# Side-chain replacements in a nanobody against a DNA base-flipping protein

The target was a DNA base-flipping protein: MDNHDSFPQRVYQILAAIPEGYVTTYGDIALLAGSPRAARQVGGVLKRLPEGSRLPWHRVVNRMGLLSLTGPDFLRQRAALVAEGIPVSGDGQIDMARYRWRI

The starting nanobody, numbered sequentially rather than by an antibody scheme, was: EVQLVESGGGLVQPGGSLRLSCAASGRTSSIWISAWYRQAPGKGRELVAGITSGGFIFYADSVKGRFTISRDNAKNTLYLQMNSLRPEDTAVYYCAAFARLPGASGDDAAGIYGYWGQGTLVTVSS

All structures here were modelled, so every effect on binding is a prediction, not a measurement.

## 1. Positions 54, 56 and 98

Changing binder glycine 54 to aspartate, phenylalanine 56 to arginine and phenylalanine 98 to methionine lowered predicted affinity. In the starting design, the first incumbent, Phe56 lay against target Asn3, Arg10, Leu32 and Ala33, Phe98 covered target Ala16 and Ala17, and Gly54 grazed target Asp2 through Asp5. The variant could not be placed reliably, so its contacts were unknown, but both new charges may have met like charges on the target.

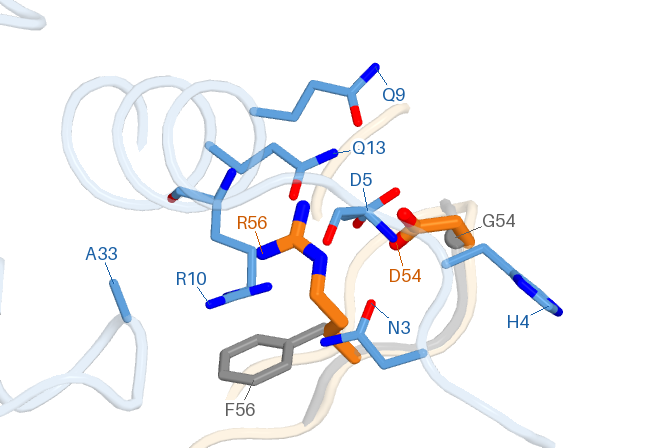
Phenylalanine 56 to arginine and glycine 54 to aspartate on the incumbent's pose near target Asp5 and Arg10, with old side chains gray, new ones orange and target residues blue. Only one of the repeated predictions is pictured each time, with dashes for its possible hydrogen bonds; the description keeps to bonds found in a majority of the models.

## 2. Positions 54, 98 and 101

Glycine 54 to lysine, phenylalanine 98 to tyrosine and leucine 101 to tryptophan together gave lower predicted affinity. Binder Leu101 had only brushed target Arg54, and no dependable pose showed the new contacts. Every replacement added bulk, so crowding was a possible cause.

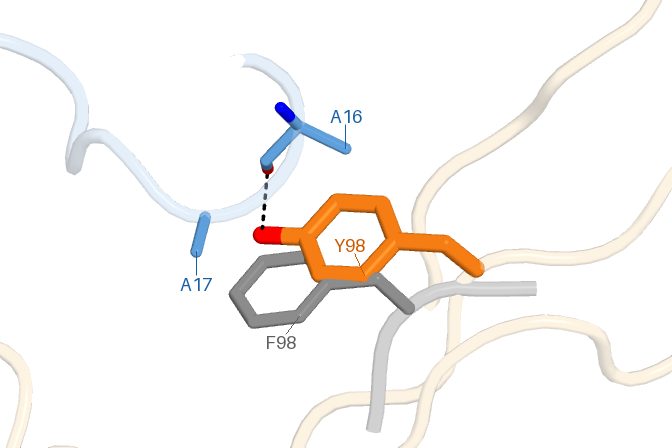
Phenylalanine 98 to tyrosine beside target Ala16 and Ala17.

## 3. Position 110

Predicted affinity fell with alanine 110 to aspartate alone. In CDR3, the binder's third antigen-binding loop, Ala110 had shared a backbone-to-backbone hydrogen bond with target Arg54. An acid might seem a natural partner for arginine, but a backbone bond does not mean that the side chains meet. The variant's placement was uncertain, leaving the cause unresolved.

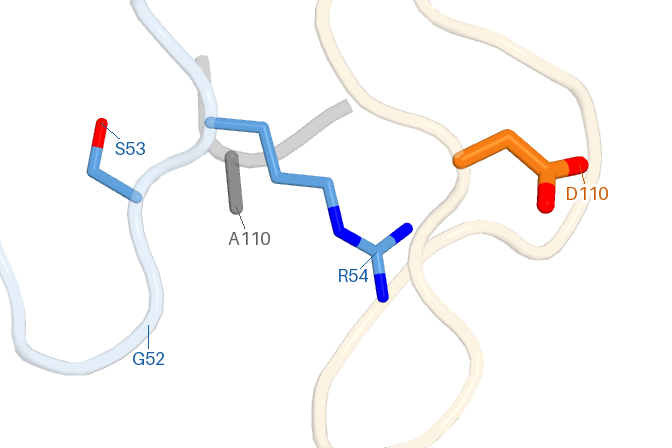
Alanine 110 to aspartate, overlaid on the incumbent's pose by target Gly52, Ser53 and Arg54.

## 4. Positions 32, 52 and 56

This variant combined tryptophan 32 to isoleucine, threonine 52 to arginine and phenylalanine 56 to arginine, and its predicted affinity was lower. Trp32 in CDR1 had rested against target Tyr12 and Gln13, while Thr52 in CDR2 hydrogen-bonded to target Asp5 and touched Gln13. No reliable complex emerged, perhaps because broad aromatic surfaces and a compact polar contact were removed together.

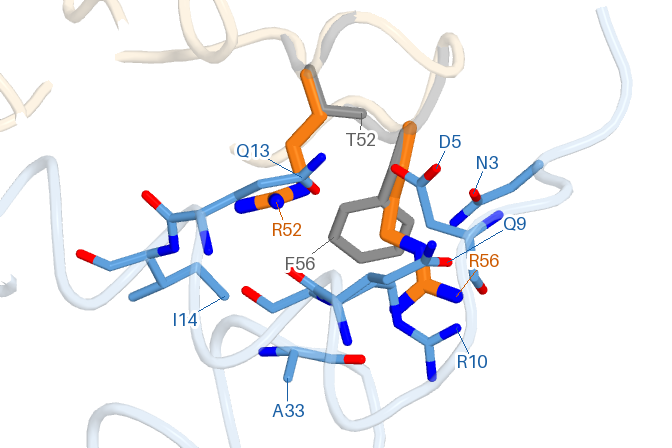
Phenylalanine 56 to arginine and threonine 52 to arginine on the incumbent's pose near target Asp5, Arg10 and Gln13.

## 5. Positions 56 and 110

Pairing phenylalanine 56 to arginine with alanine 110 to glycine reduced predicted affinity. The pose was uncertain. Arginine may have been repelled by target Arg10, and glycine may have loosened the backbone that bonded to target Arg54, but neither effect was isolated.

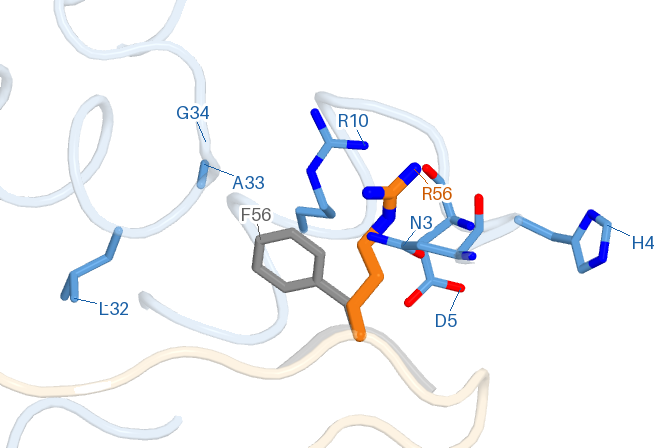
Phenylalanine 56 to arginine on the incumbent's pose among target Arg10, Leu32 and Ala33.

## 6. Positions 33, 52 and 56

With isoleucine 33 to arginine, threonine 52 to asparagine and phenylalanine 56 to tyrosine, predicted affinity was lower. Binder Ile33 and Thr52 had both leaned on target Gln13. Their short, branched shapes may have suited that helix better than the replacements did, though no trustworthy pose was available to check this.

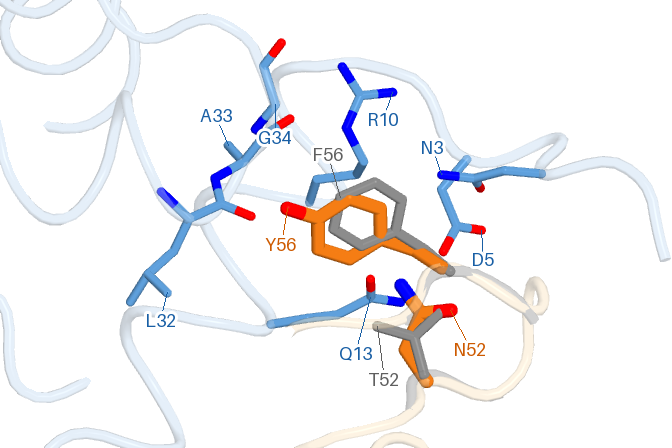
Phenylalanine 56 to tyrosine and threonine 52 to asparagine on the incumbent's pose near target Asp5, Arg10 and Gln13.

## 7. Positions 52, 56 and 110

Threonine 52 to arginine, phenylalanine 56 to arginine and alanine 110 to glycine left predicted affinity below the incumbent's. The variant had no well-defined placement. Target Asp5 might have attracted an arginine, but long, positive side chains plausibly fitted poorly so near target Arg10.

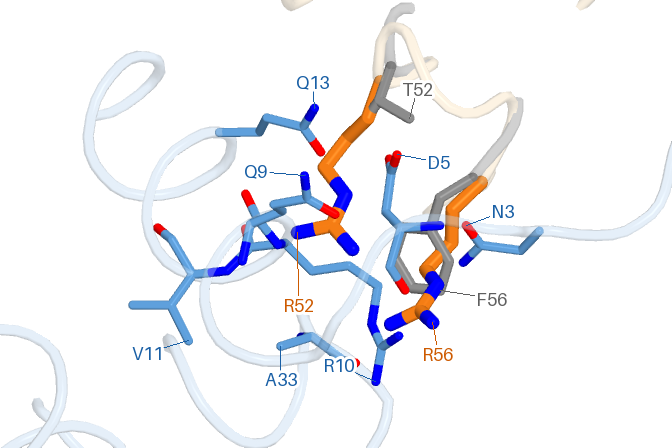
Phenylalanine 56 to arginine and threonine 52 to arginine, overlaid on the incumbent's pose by target Asp5, Arg10 and Ala33.

## 8. Position 109

Changing alanine 109 to tyrosine raised predicted affinity. Alanine had touched only target Leu55, whereas tyrosine also reached target Tyr12, its ring probably burying more surface between loop and helix. Elsewhere, binder framework residue Leu47 gained a backbone-to-backbone hydrogen bond with target Arg102 and contact with target Ile103. This variant became the incumbent.

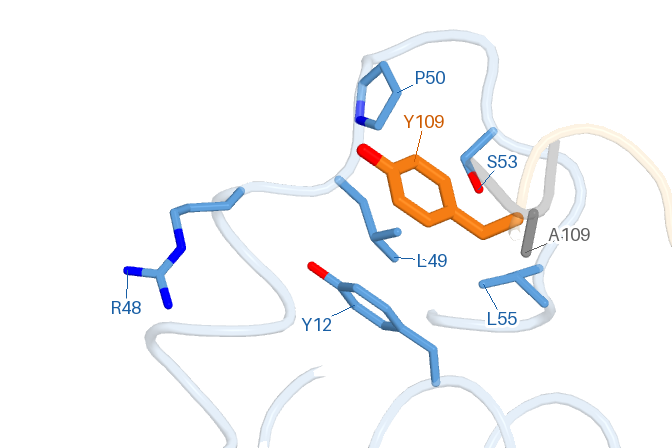
Alanine 109 to tyrosine with target Tyr12, Pro50 and Leu55.

## 9. Positions 33 and 110

Isoleucine 33 to leucine together with alanine 110 to valine gave higher predicted affinity, and both were carried forward. In the incumbent, Ala110 only skimmed target Arg54, while Val110 formed the backbone hydrogen bond there, possibly because its branched side chain steadied the loop. Leu33 made lighter contact with target Gln13 than isoleucine had, and the framework lost contacts with target Tyr22, Trp101 and Arg102. Valine looked the likelier contributor but was not tested alone.

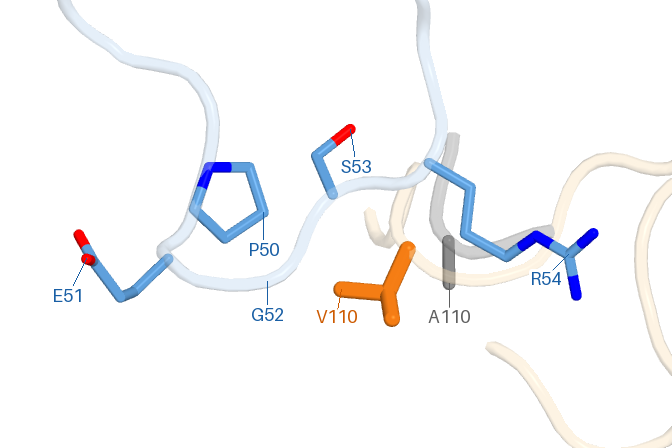
Alanine 110 to valine beside the target loop from Pro50 to Arg54.

## 10. Positions 33, 58 and 113

After leucine 33 to glycine, phenylalanine 58 to aspartate and tyrosine 113 to asparagine, predicted affinity was far lower. Binder Phe58 had sat against target Ile14 and Leu32, whereas Tyr113 had no persistent target contact. No convincing pose remained. Burying a charge against hydrophobic residues is costly, which made Asp58 a suspect, although the other replacements could have unsettled the binder's loops.

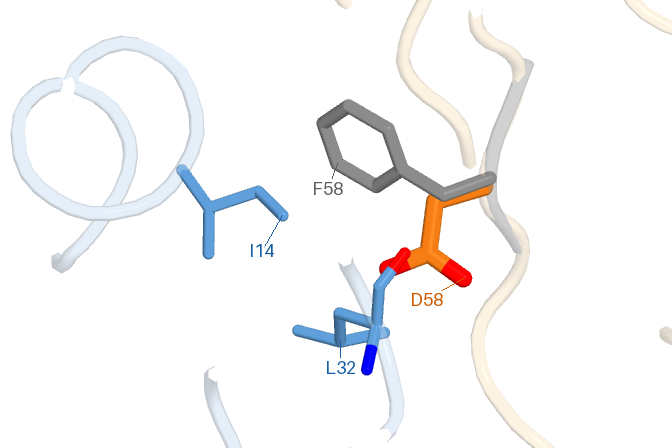
Phenylalanine 58 to aspartate on the incumbent's pose against target Ile14 and Leu32.

## 11. Positions 54, 58 and 112

Glycine 54 to histidine, phenylalanine 58 to tyrosine and isoleucine 112 to valine sharply lowered predicted affinity. In the incumbent, the Gly54 backbone hydrogen-bonded to target His4 and Asp5, and Ile112 touched target Leu55. The new arrangement was unresolved. Histidine may have lacked room at so close an approach, or tyrosine's hydroxyl may have suited the nonpolar patch poorly.

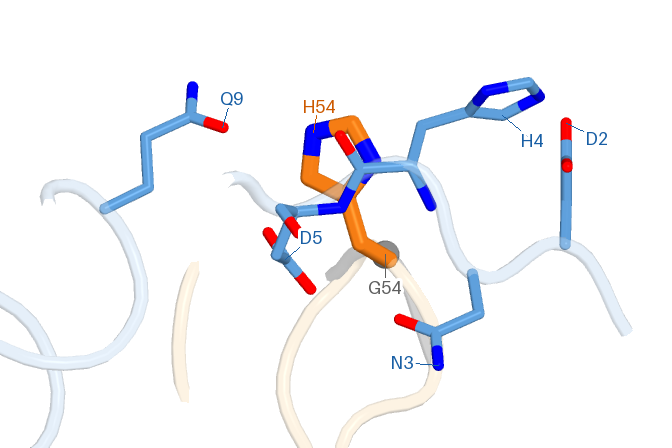
Glycine 54 to histidine on the incumbent's pose near target Asn3, His4 and Asp5.

## 12. Position 106

Glycine 106 to glutamate left predicted affinity essentially unchanged. Neither residue held a lasting contact with the target from this CDR3 position. Binder Trp32 gained contact with target Leu55 without evident benefit, and the incumbent stayed.

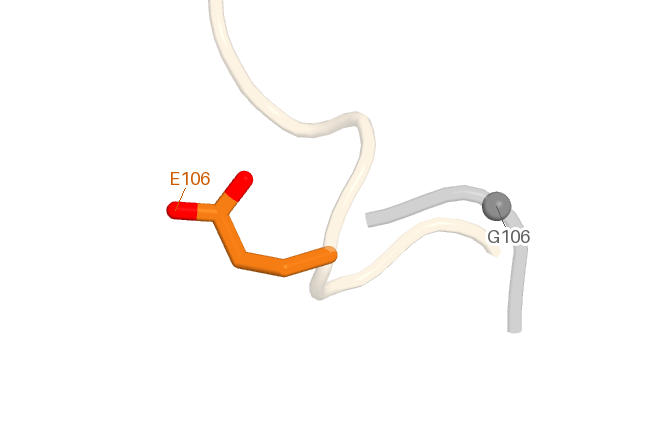
Glycine 106 to glutamate, with the incumbent laid onto the variant's pose and no target residue near enough to draw.

## 13. Positions 56 and 110

The variant carrying phenylalanine 56 to asparagine and valine 110 to glutamine had much lower predicted affinity. Phe56 had pressed against target Arg10 and Ala33, and Val110 had held the backbone bond to target Arg54. No pose was credible. A small amide probably could not replace the ring's surface, and glutamine may have restrained the loop less than valine.

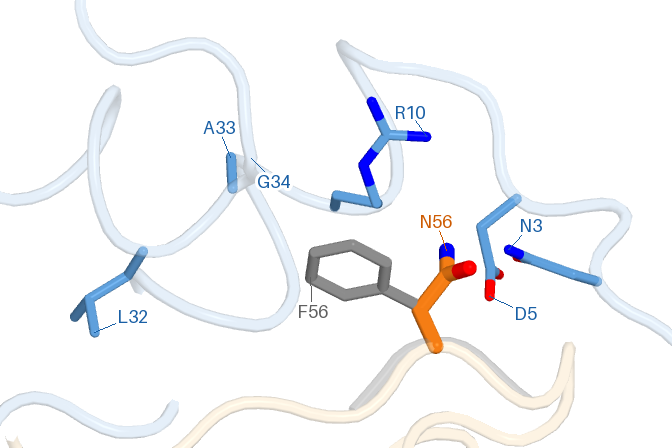
Phenylalanine 56 to asparagine on the incumbent's pose by target Arg10, Leu32 and Ala33.

## 14. Positions 33, 106 and 112

Combining leucine 33 to isoleucine, glycine 106 to glutamate and isoleucine 112 to valine produced higher predicted affinity and a new incumbent. Ile33 settled back against target Gln13, Glu106 hydrogen-bonded to target Gln9, and Val112 touched target Ala16 as well as Leu55. Binder Trp32 also reached Ala16 and Leu55, and Tyr37 regained target Trp101, although Gly54 lost its bond to target Asp5 and Tyr109 left Leu55.

The smaller valine may have let neighbouring residues sit closer. Glutamate alone had made little difference, however, and the gain could not be assigned to any one replacement.

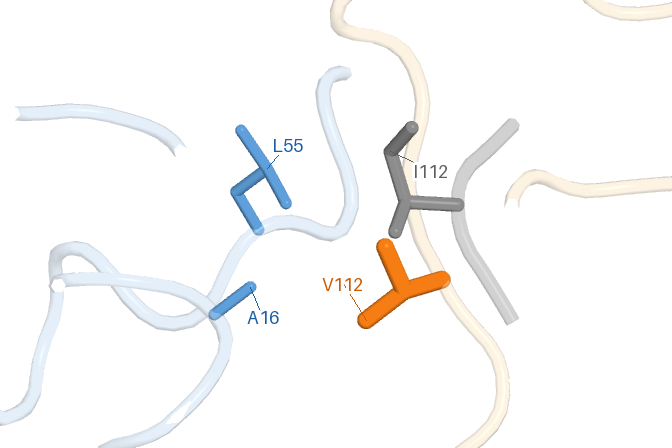
Isoleucine 112 to valine beside target Ala16 and Leu55.

## 15. Position 109

Tyrosine 109 to aspartate made predicted affinity far lower. Tyrosine had lain against target Tyr12 and made a backbone hydrogen bond to target Ser53. Aspartate still bonded to that serine but lost Tyr12. Binder Trp32 also left target Leu55, and the bonds from Glu106 to target Gln9 and Val110 to target Arg54 disappeared. Gains at target Asp5 and Ile103 did not compensate, suggesting that the ring had supported the surrounding interface.

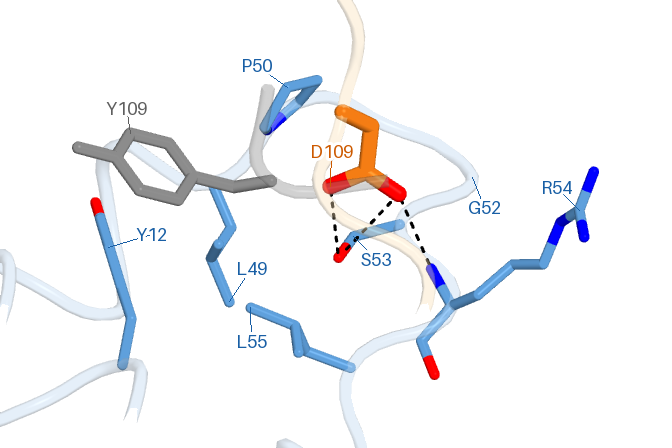
Tyrosine 109 to aspartate with target Tyr12, Ser53 and Leu55.

## 16. Positions 32, 33 and 56

With tryptophan 32 to isoleucine, isoleucine 33 to valine and phenylalanine 56 to serine, predicted affinity dropped steeply. Trp32 had spanned target Tyr12, Gln13, Ala16 and Leu55, with Ile33 against Gln13 and Phe56 against target Arg10 and Ala33. The variant could not be positioned reliably. Each side chain shrank, so lost packing was a reasonable explanation.

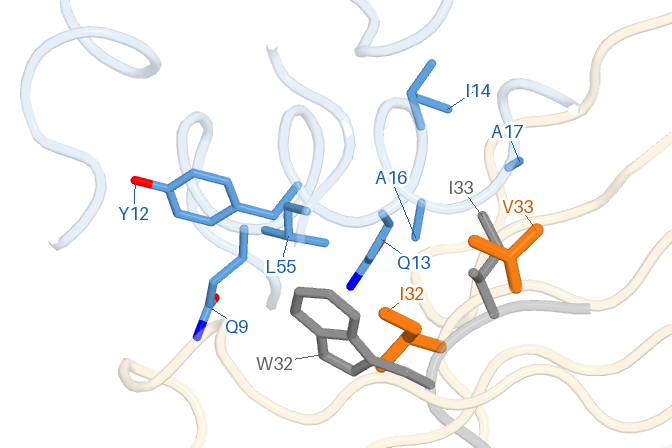
Tryptophan 32 to isoleucine and isoleucine 33 to valine near target Tyr12, Gln13, Ala16 and Leu55.

## The resulting design

Variant 14 was best overall, with a confidently modelled interface and far higher predicted affinity than the start. It differed from the start in carrying Glu106, Tyr109, Val110 and Val112, all in CDR3.

Its sequence was: EVQLVESGGGLVQPGGSLRLSCAASGRTSSIWISAWYRQAPGKGRELVAGITSGGFIFYADSVKGRFTISRDNAKNTLYLQMNSLRPEDTAVYYCAAFARLPGASEDDYVGVYGYWGQGTLVTVSS

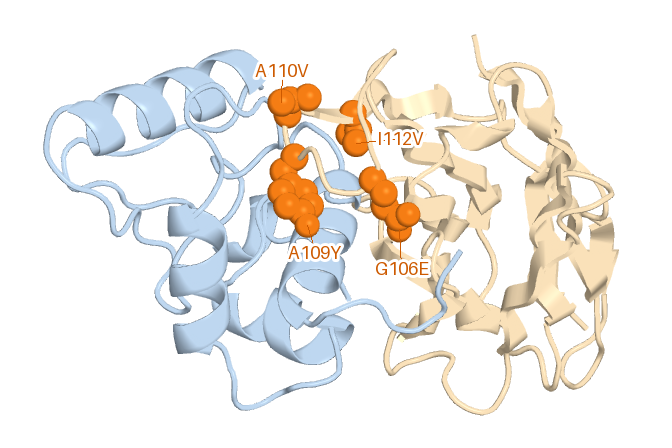
The whole final complex, with the target pale blue, the binder pale orange and side chains that differ from the start as orange spheres.

## What this target wants from a binder

The predictions favored aromatic side chains against the target's helices. The clearest case was binder Tyr109 against target Tyr12, where single replacements ranked tyrosine above both alanine and aspartate. Binder Trp32 covered target Tyr12, Gln13 and Ala16, Phe56 met Arg10 and Ala33, Phe58 met Ile14 and Leu32, and Phe98 met Ala16 and Ala17. Those rings were replaced only in combinations, so their individual importance was less certain.

Around them, the favored binder had compact residues: Ile33 at target Gln13, Thr52 bonding to target Asp5, Gly54 near the target's N-terminus, Val110 pairing backbones with target Arg54, and Val112 at target Ala16 and Leu55. Glu106 reached target Gln9 only alongside other replacements. The framework also took part, with Tyr37, Arg45, Glu46, Leu47 and Asp61 engaging target Ala17, Pro19, Tyr22 and Trp101 through Ile103.

The predictions disfavored aspartate at binder position 109 or 110. They also went against combinations that enlarged Gly54, shrank Trp32, or put charged or more polar side chains, even tyrosine, in place of the interface phenylalanines.